# Nanobody variants against a Capnocytophaga sputigena lipocalin family protein

The target was a lipocalin family protein from Capnocytophaga sputigena, possibly just one domain of it.

Target sequence: NNQTNNQTNNQTNNQTNNNNNNNLVGSWIIESETENGIAKVLNECEKKNTYTFTTDNKYSLVSYDKNPANNQCKENLEEGTYTITGKQIVLTEKGDRIGEADEATFSIANNKLTLTFEDFNESSSATETTIYIYKRK

Starting nanobody, numbered sequentially along the chain: QVQLQESGGGLVQPGGSLRLSCIASGRTSSIHKMGWFRQVPGKERTFVSGINWRSGSTYYVNSVKGRFTISRDRAKNTVYLQMNSLKPEDTAVYYCAAKDLAGAPIYWGQGTQVTVSS

Folding the sequences together gives this model.
């Protein structure tokens, strides 16, 4: 749907950087995943993984697992809510969850969404970084 | 897809201890979180404890804090729940759970029974 907003001052209450919240809304299909700088090979099912973010602060993630027995893709659905603070996004899964909500740094440029997750590894005393890049659908 | 297999449940007297183990197999490189839930017949499964797989950060429901300790061994793809000072209220089927950020649903084990009674 076209947004017919009659505001001549689209920046009256928001700086250009705050448009990231509005730019997040929509659907995003995975393009790549890296772990600690090393690209992961996505199989044919995983390449269809899709985030959708809506204006009511809800998200869905439709993901696909490859069944090794018959090579068919099994669809999975995750739903929840999201909140944004600066460049941080917090994803809170509805229903069954394990531990705390997921937190990532996000950015949007050139119709690509980048989600960066950082996890501290106590055994190595190092931060491990996973970067997902999604393309707008 | 991730397969989870629990072990370590059993019958124990109040005040006793048990150690649950859960071995993950299959596509384990994508695991983000693992944890334990428990279920009493006729009630829904409830969260007990979780661990961020890479950072090792741990989380507990208030009723088990100080008594239960979750840990993981990434080399063995195994999460543990050390349960000390067990109470009759801890009696339940304990389920191992895993979650990844690539959007798989929560993967569940088959459950292991823990019974605390004299």

All structures and outcomes here were computed, and none was measured in an experiment.

## K33I/Y59H/A98F

The variant K33I/Y59H/A98F was inferior to the starting nanobody by the score. It removed a positive charge from CDR1, shrank a CDR2 ring and added a ring to CDR3. Neither design had a reliable placement on the target, so contacts could not explain the difference. The start remained the working design.

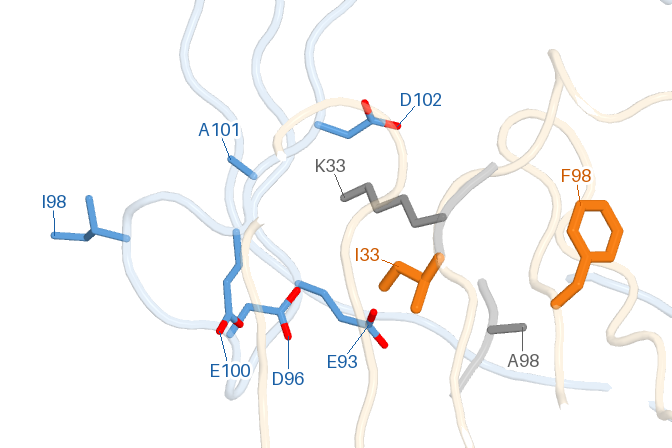
Binder changes K33I and A98F with target D96, I98, E100 and D102, showing old side chains in gray, new ones in orange and target residues in blue. Dashes in these pictures mark polar contacts in a single prediction; the text counts only contacts that most of the models share.

## S57R

With S57R in CDR2, the modelled interaction got weaker. Arginine can pair with acidic side chains, which this target has in abundance, but the binding mode stayed uncertain and no such pair could be established. The change was dropped.

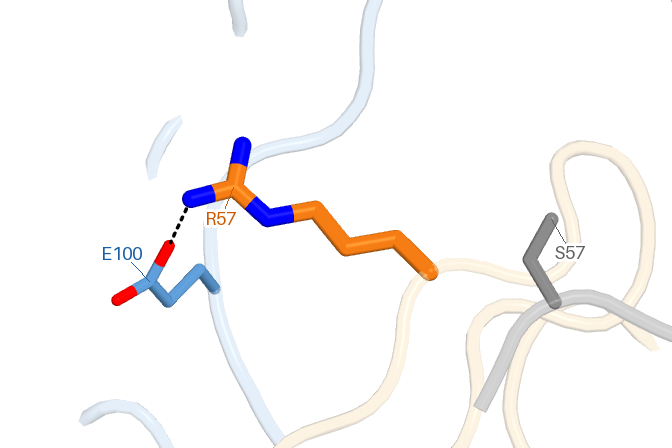
Binder change S57R with target E100.

## S29R

S29R made the nanobody less likely to bind, by the model. This put a long, positive side chain in CDR1, again with no dependable pose to interpret, and serine stayed.

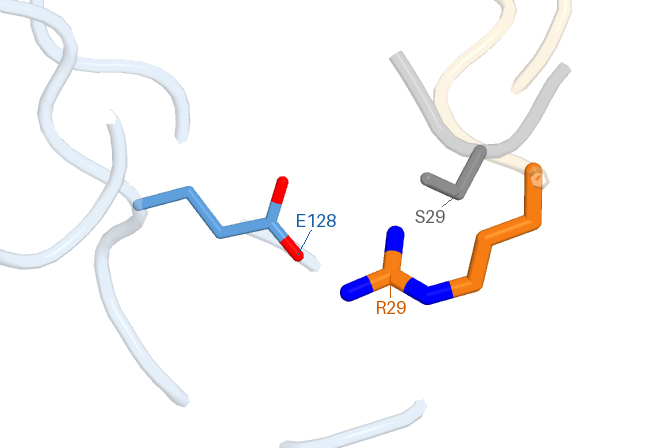
Binder change S29R with target E128, the old binder overlaid on the new pose.

## S55G

The CDR2 change S55G scored as inferior to the start. Glycine removes a hydroxyl and loosens the backbone, but with both complexes uncertain, the cause was unclear. The working design was unchanged.

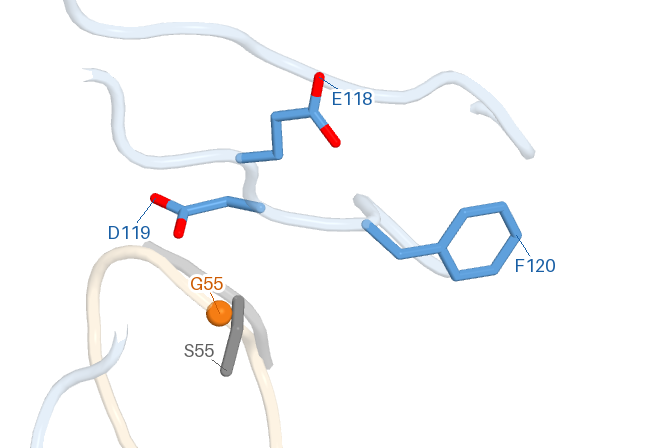
Binder change S55G with target E118, D119 and F120, the old binder overlaid on the new pose.

## D100F/A102L/I106T

D100F/A102L/I106T, all in CDR3, strengthened the modelled interaction and became the working design. The nanobody now had a credible pose, in which its L102 packed against target Y132, T106 grazed target D96, and F100 made no consistent target contact.

Leucine offers an aromatic ring more nonpolar surface than alanine does, and losing binder D100 may have eased repulsion from the acidic target. Since the changes came together, none could be credited individually.

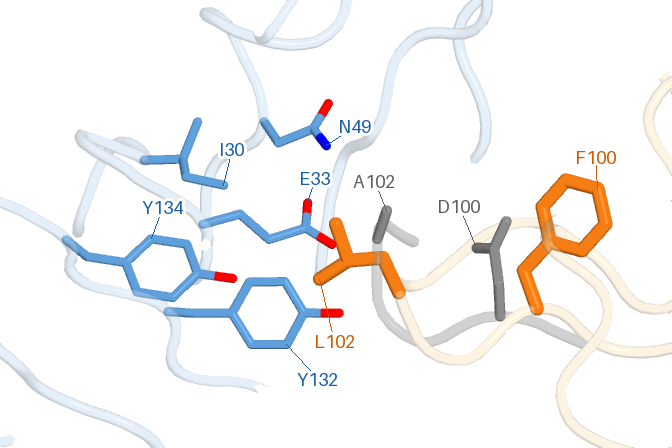
Binder changes A102L and D100F with target I30, N49, Y132 and Y134.

## N52R/S55D/G103D

N52R/S55D/G103D left the nanobody less likely to bind, by the model, and was discarded. In the working design, CDR2 residue N52 hydrogen-bonded to target D119, while S55 packed against target F120 and shared a backbone hydrogen bond with it. In CDR3, the G103 backbone bonded to target S63.

The variant had no trustworthy pose. Arginine may have been too long to replace N52, or the new aspartates may have been repelled by acidic target residues, but these effects could not be separated.

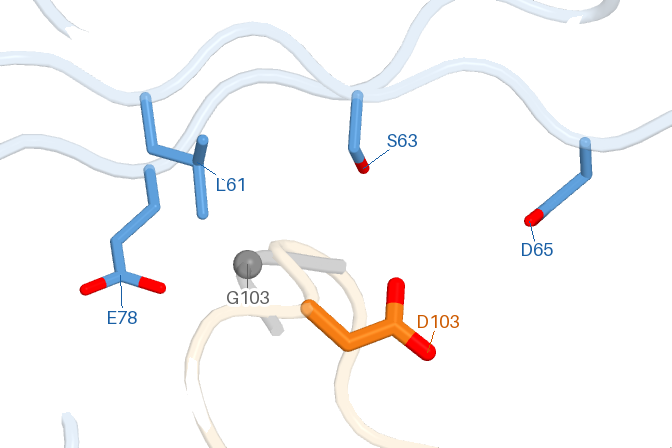
Binder change G103D with target L61, S63, D65 and E78.

## L102N

L102N left the modelled interaction about the same. Like leucine, the CDR3 asparagine packed against target Y132, and it added a backbone hydrogen bond to that residue. Meanwhile, binder S55 lost its packing on target F120. Gain and loss may have cancelled out, and the working design kept leucine.

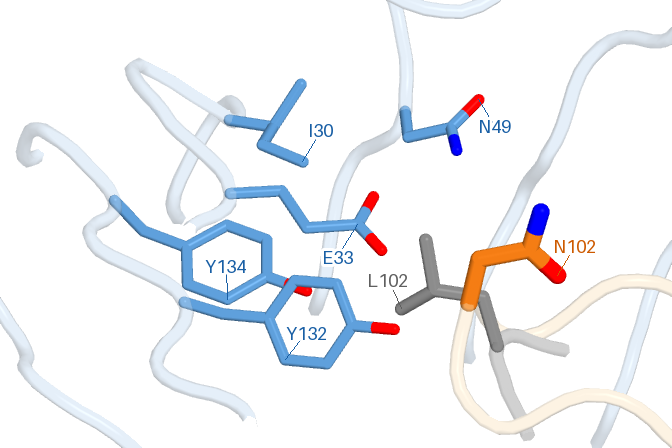
Binder change L102N with target I30, N49, Y132 and Y134.

## G50N

After G50N, the modelled interaction was much weaker. This CDR2 glycine had lightly touched target I98, and with asparagine the pose became unreliable. Glycine's lack of a side chain probably left room for the target loop carrying I98. It was retained.

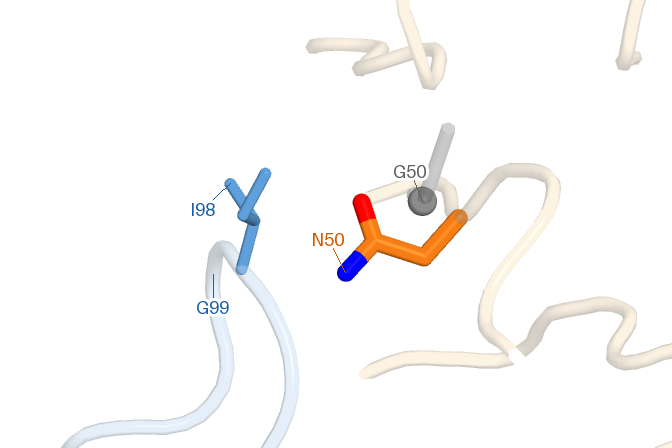
Binder change G50N with target I98 and G99.

## S55P

By the score, S55P was far inferior, and it was not kept. Binder S55 had met target F120 through packing and a backbone hydrogen bond, whereas the proline variant could not be placed with confidence. Proline restricts the backbone and has no amide hydrogen to donate, either of which could have disturbed this CDR2 turn.

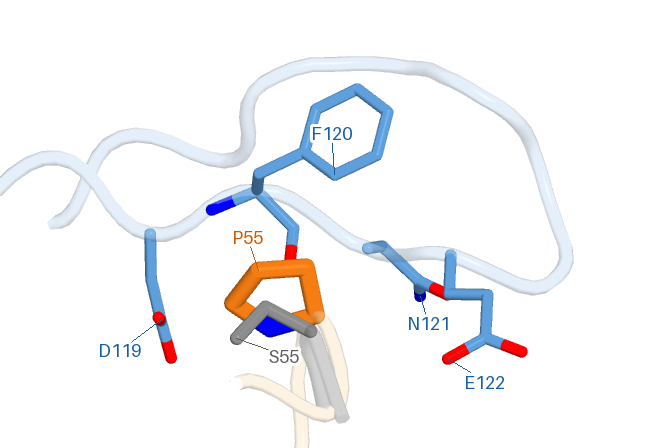
Binder change S55P with target D119, F120, N121 and E122, the variant overlaid on the earlier pose.

## M34W

M34W weakened the modelled interaction and was set aside. The CDR1 methionine had only brushed target I98, yet tryptophan left the binding mode uncertain. This position usually points into a nanobody's core, so the large ring may have distorted the structure supporting the loops.

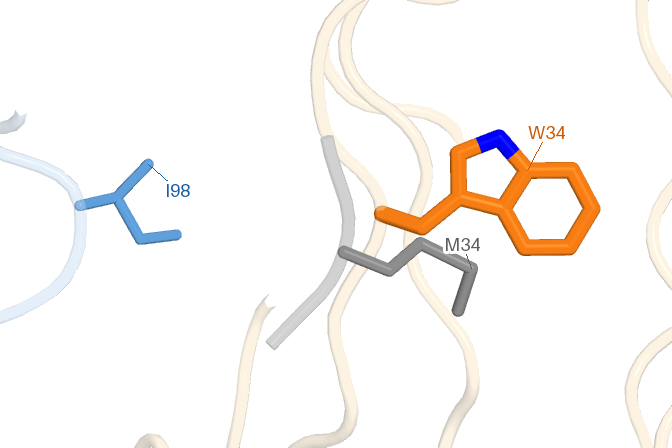
Binder change M34W with target I98.

## R27P

The R27P variant was far less likely to bind, by the model. Binder R27 in CDR1 had formed a salt bridge with target E46, and no convincing pose survived its replacement. Proline both removed the charge and constrained the loop, so either could have been responsible. Arginine stayed.

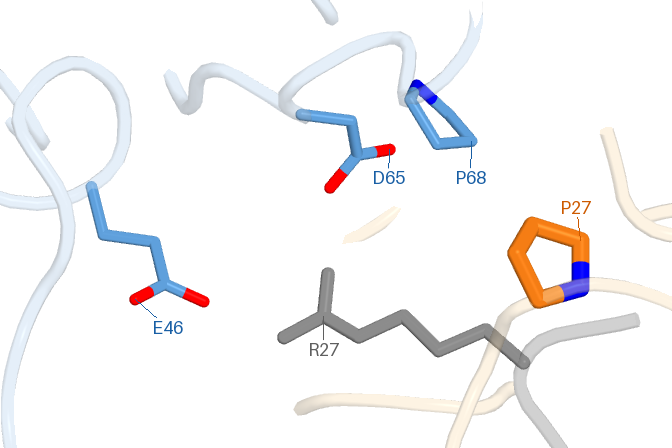
Binder change R27P with target E46, D65 and P68, the variant overlaid on the earlier pose.

## G103V

With G103V in CDR3, the modelled interaction became much stronger, and this variant took over as the working design. The valine only skimmed target L61, S63, D65 and E78. The backbone hydrogen bond to target S63 moved from binder G103 to A104.

Farther away, binder R54 gained a hydrogen bond to target T130, and framework R74 gained a salt bridge with target E128. Binder R54 lost its backbone bond to target E122, and S55 lost both its backbone bond and its packing with target F120.

Because valine touched so little, it probably helped by restricting CDR3 and reseating the nanobody. It also brought no negative charge near target D65 and E78, unlike the earlier aspartate.

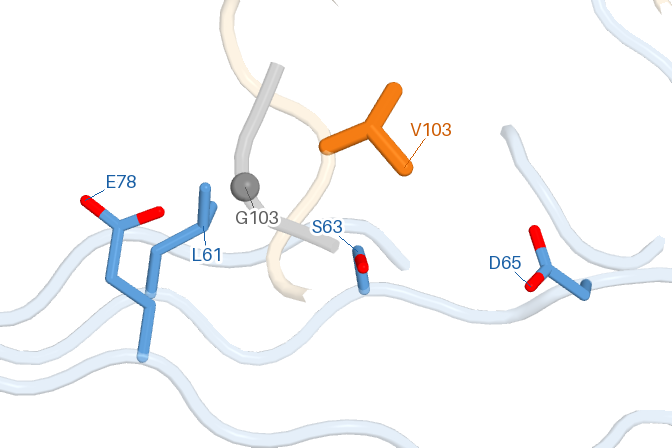
Binder change G103V with target L61, S63, D65 and E78.

## G50W

G50W proved far inferior by the score and was dropped. The slight contact between binder G50 and target I98 gave way to an unresolved binding mode. Polar asparagine and aromatic tryptophan had now both fared badly at this CDR2 position, which suggested a shortage of space.

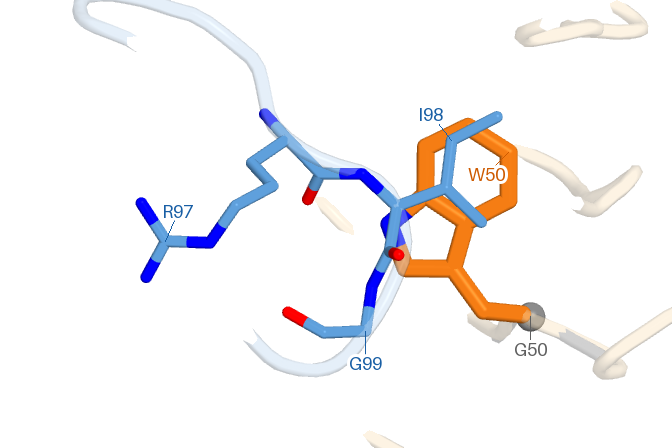
Binder change G50W with target R97, I98 and G99, the variant overlaid on the earlier pose.

## G35V

G35V sharply weakened the modelled interaction. Binder G35, at the end of CDR1, was another glycine just touching target I98, and the valine variant had no dependable pose. Even a modest branched side chain may have filled the space that the target's isoleucine needed. Glycine was kept.

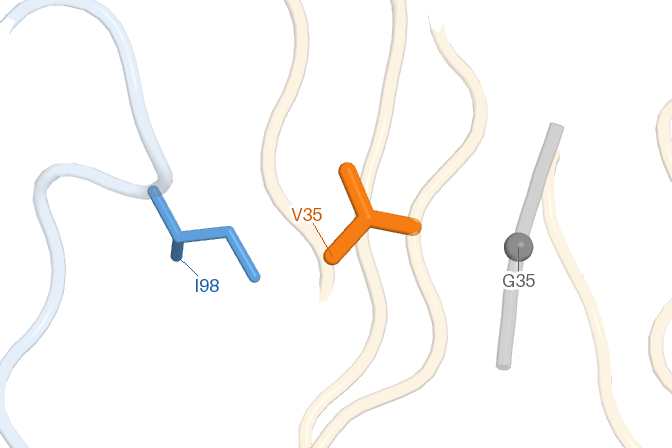
Binder change G35V with target I98.

## S30P/A98Y/P105L

The combination S30P/A98Y/P105L was much less likely to bind, by the model, and was not carried forward. In CDR1, the hydrogen bond from S30 to target E35 gave way to proline packing against target E35 and T130. In CDR3, A98 had grazed target I98, but tyrosine found no lasting contact. L105 packed on target N76, as proline had.

Elsewhere, binder R74 gained a salt bridge with target D119 and packing on target N121. However, binder F37 lost its packing on target D96, and R54 lost its packing on target E128 and its hydrogen bond to target T130. The interface appeared to have shifted unfavorably, though no single change could be blamed.

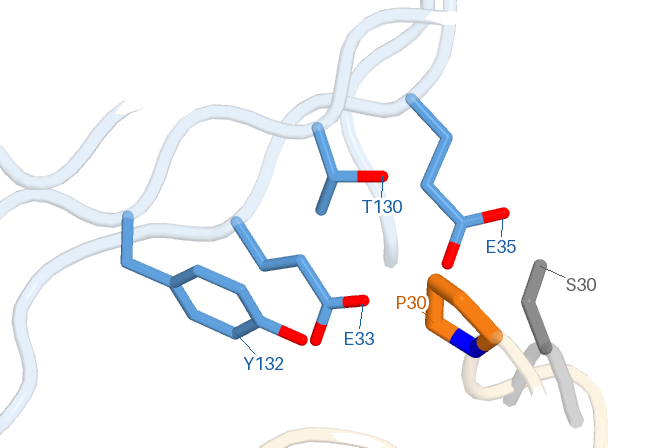
Binder change S30P with target E33, E35, T130 and Y132.

## L102N alongside V103

L102N, now made with V103 present, was far superior by the score and became the working design. Binder L102 had been packing against target Y51, F117, Y132 and Y134. Asparagine kept the Y132 packing and added a hydrogen bond to target Y134 and a backbone hydrogen bond to target N49. Binder R54 also gained a hydrogen bond to the backbone of target F117, while L101 lost its packing on target T130.

Tyrosine-lined sites offer hydroxyls as well as rings, which can suit a small amide. The same change had been neutral with G103, so V103 probably positioned the loop where asparagine could reach these polar partners.

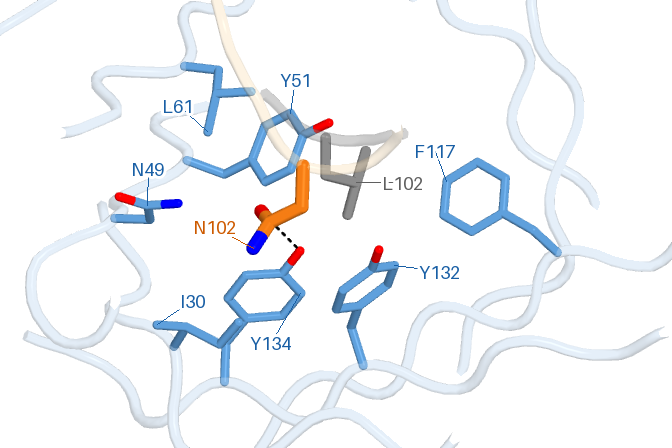
Binder change L102N with target N49, Y51, F117, Y132 and Y134.

## N102M

N102M gave a weaker modelled interaction, so asparagine stayed. Methionine packed against target Y51, F117 and Y132, and binder L101 regained its packing on target T130, but the hydrogen bonds to target N49 and Y134 disappeared. As with leucine in this setting, extra nonpolar contact apparently did not make up for the missing polar bonds.

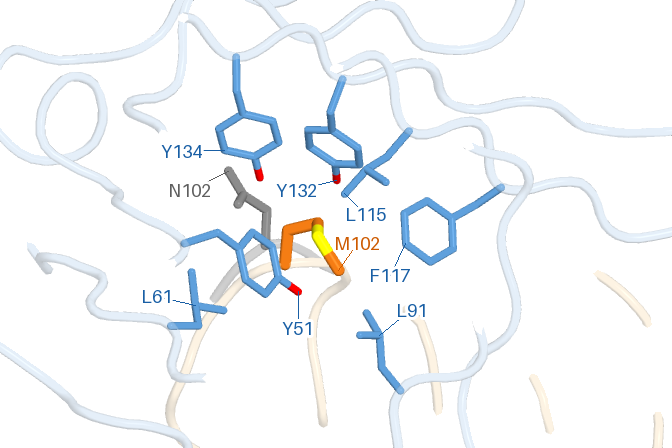
Binder change N102M with target Y51, F117, Y132 and Y134.

## The resulting design and what the target wants

The best design overall was D100F/A102N/G103V/I106T. It had a confidently predicted interface and was far more likely to bind than the start, by the model.

Final sequence: QVQLQESGGGLVQPGGSLRLSCIASGRTSSIHKMGWFRQVPGKERTFVSGINWRSGSTYYVNSVKGRFTISRDRAKNTVYLQMNSLKPEDTAVYYCAAKFLNVAPTYWGQGTQVTVSS

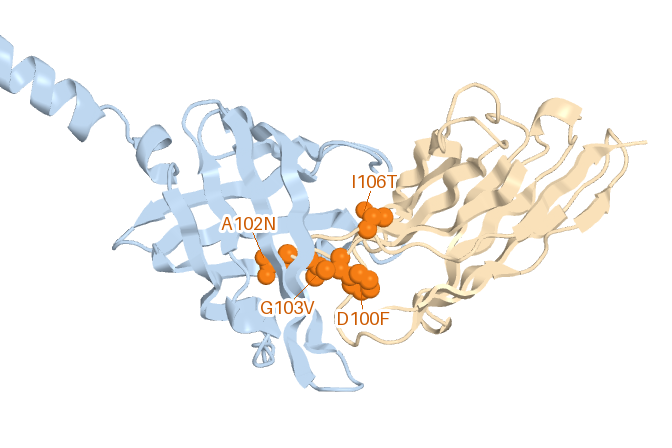
The whole final complex, with the target in pale blue, the binder in pale orange and side chains that differ from the start as orange spheres.

In CDR3, the predictions favored valine at 103 together with asparagine at 102, whose hydrogen bonds reached target N49 and Y134. Beside them, binder L101 packed on target F117 and Y132, and the small A104 lay against target L61, N76, L77 and E78 while its backbone bonded to target S63.

Around the target's acidic residues, the modelled interface relied on positive and polar side chains. Salt bridges joined binder R27 to target E46 and D65, K33 to target D102, R45 to target D96, R54 to target D119, R74 to target E128, and K99 to target E78. Binder S30, N52 and Y107 hydrogen-bonded to target E35, D119 and D65, respectively. Most of these were never changed alone, so their individual worth remained uncertain.

Target I98 appeared to need both nonpolar contact and room. Binder K33, F37, F47 and A97 packed against it, and the predictions favored keeping glycine at binder positions 35 and 50. They disfavored tryptophan at 34, proline at 27 or 55, and leucine or methionine in place of N102 once V103 was present.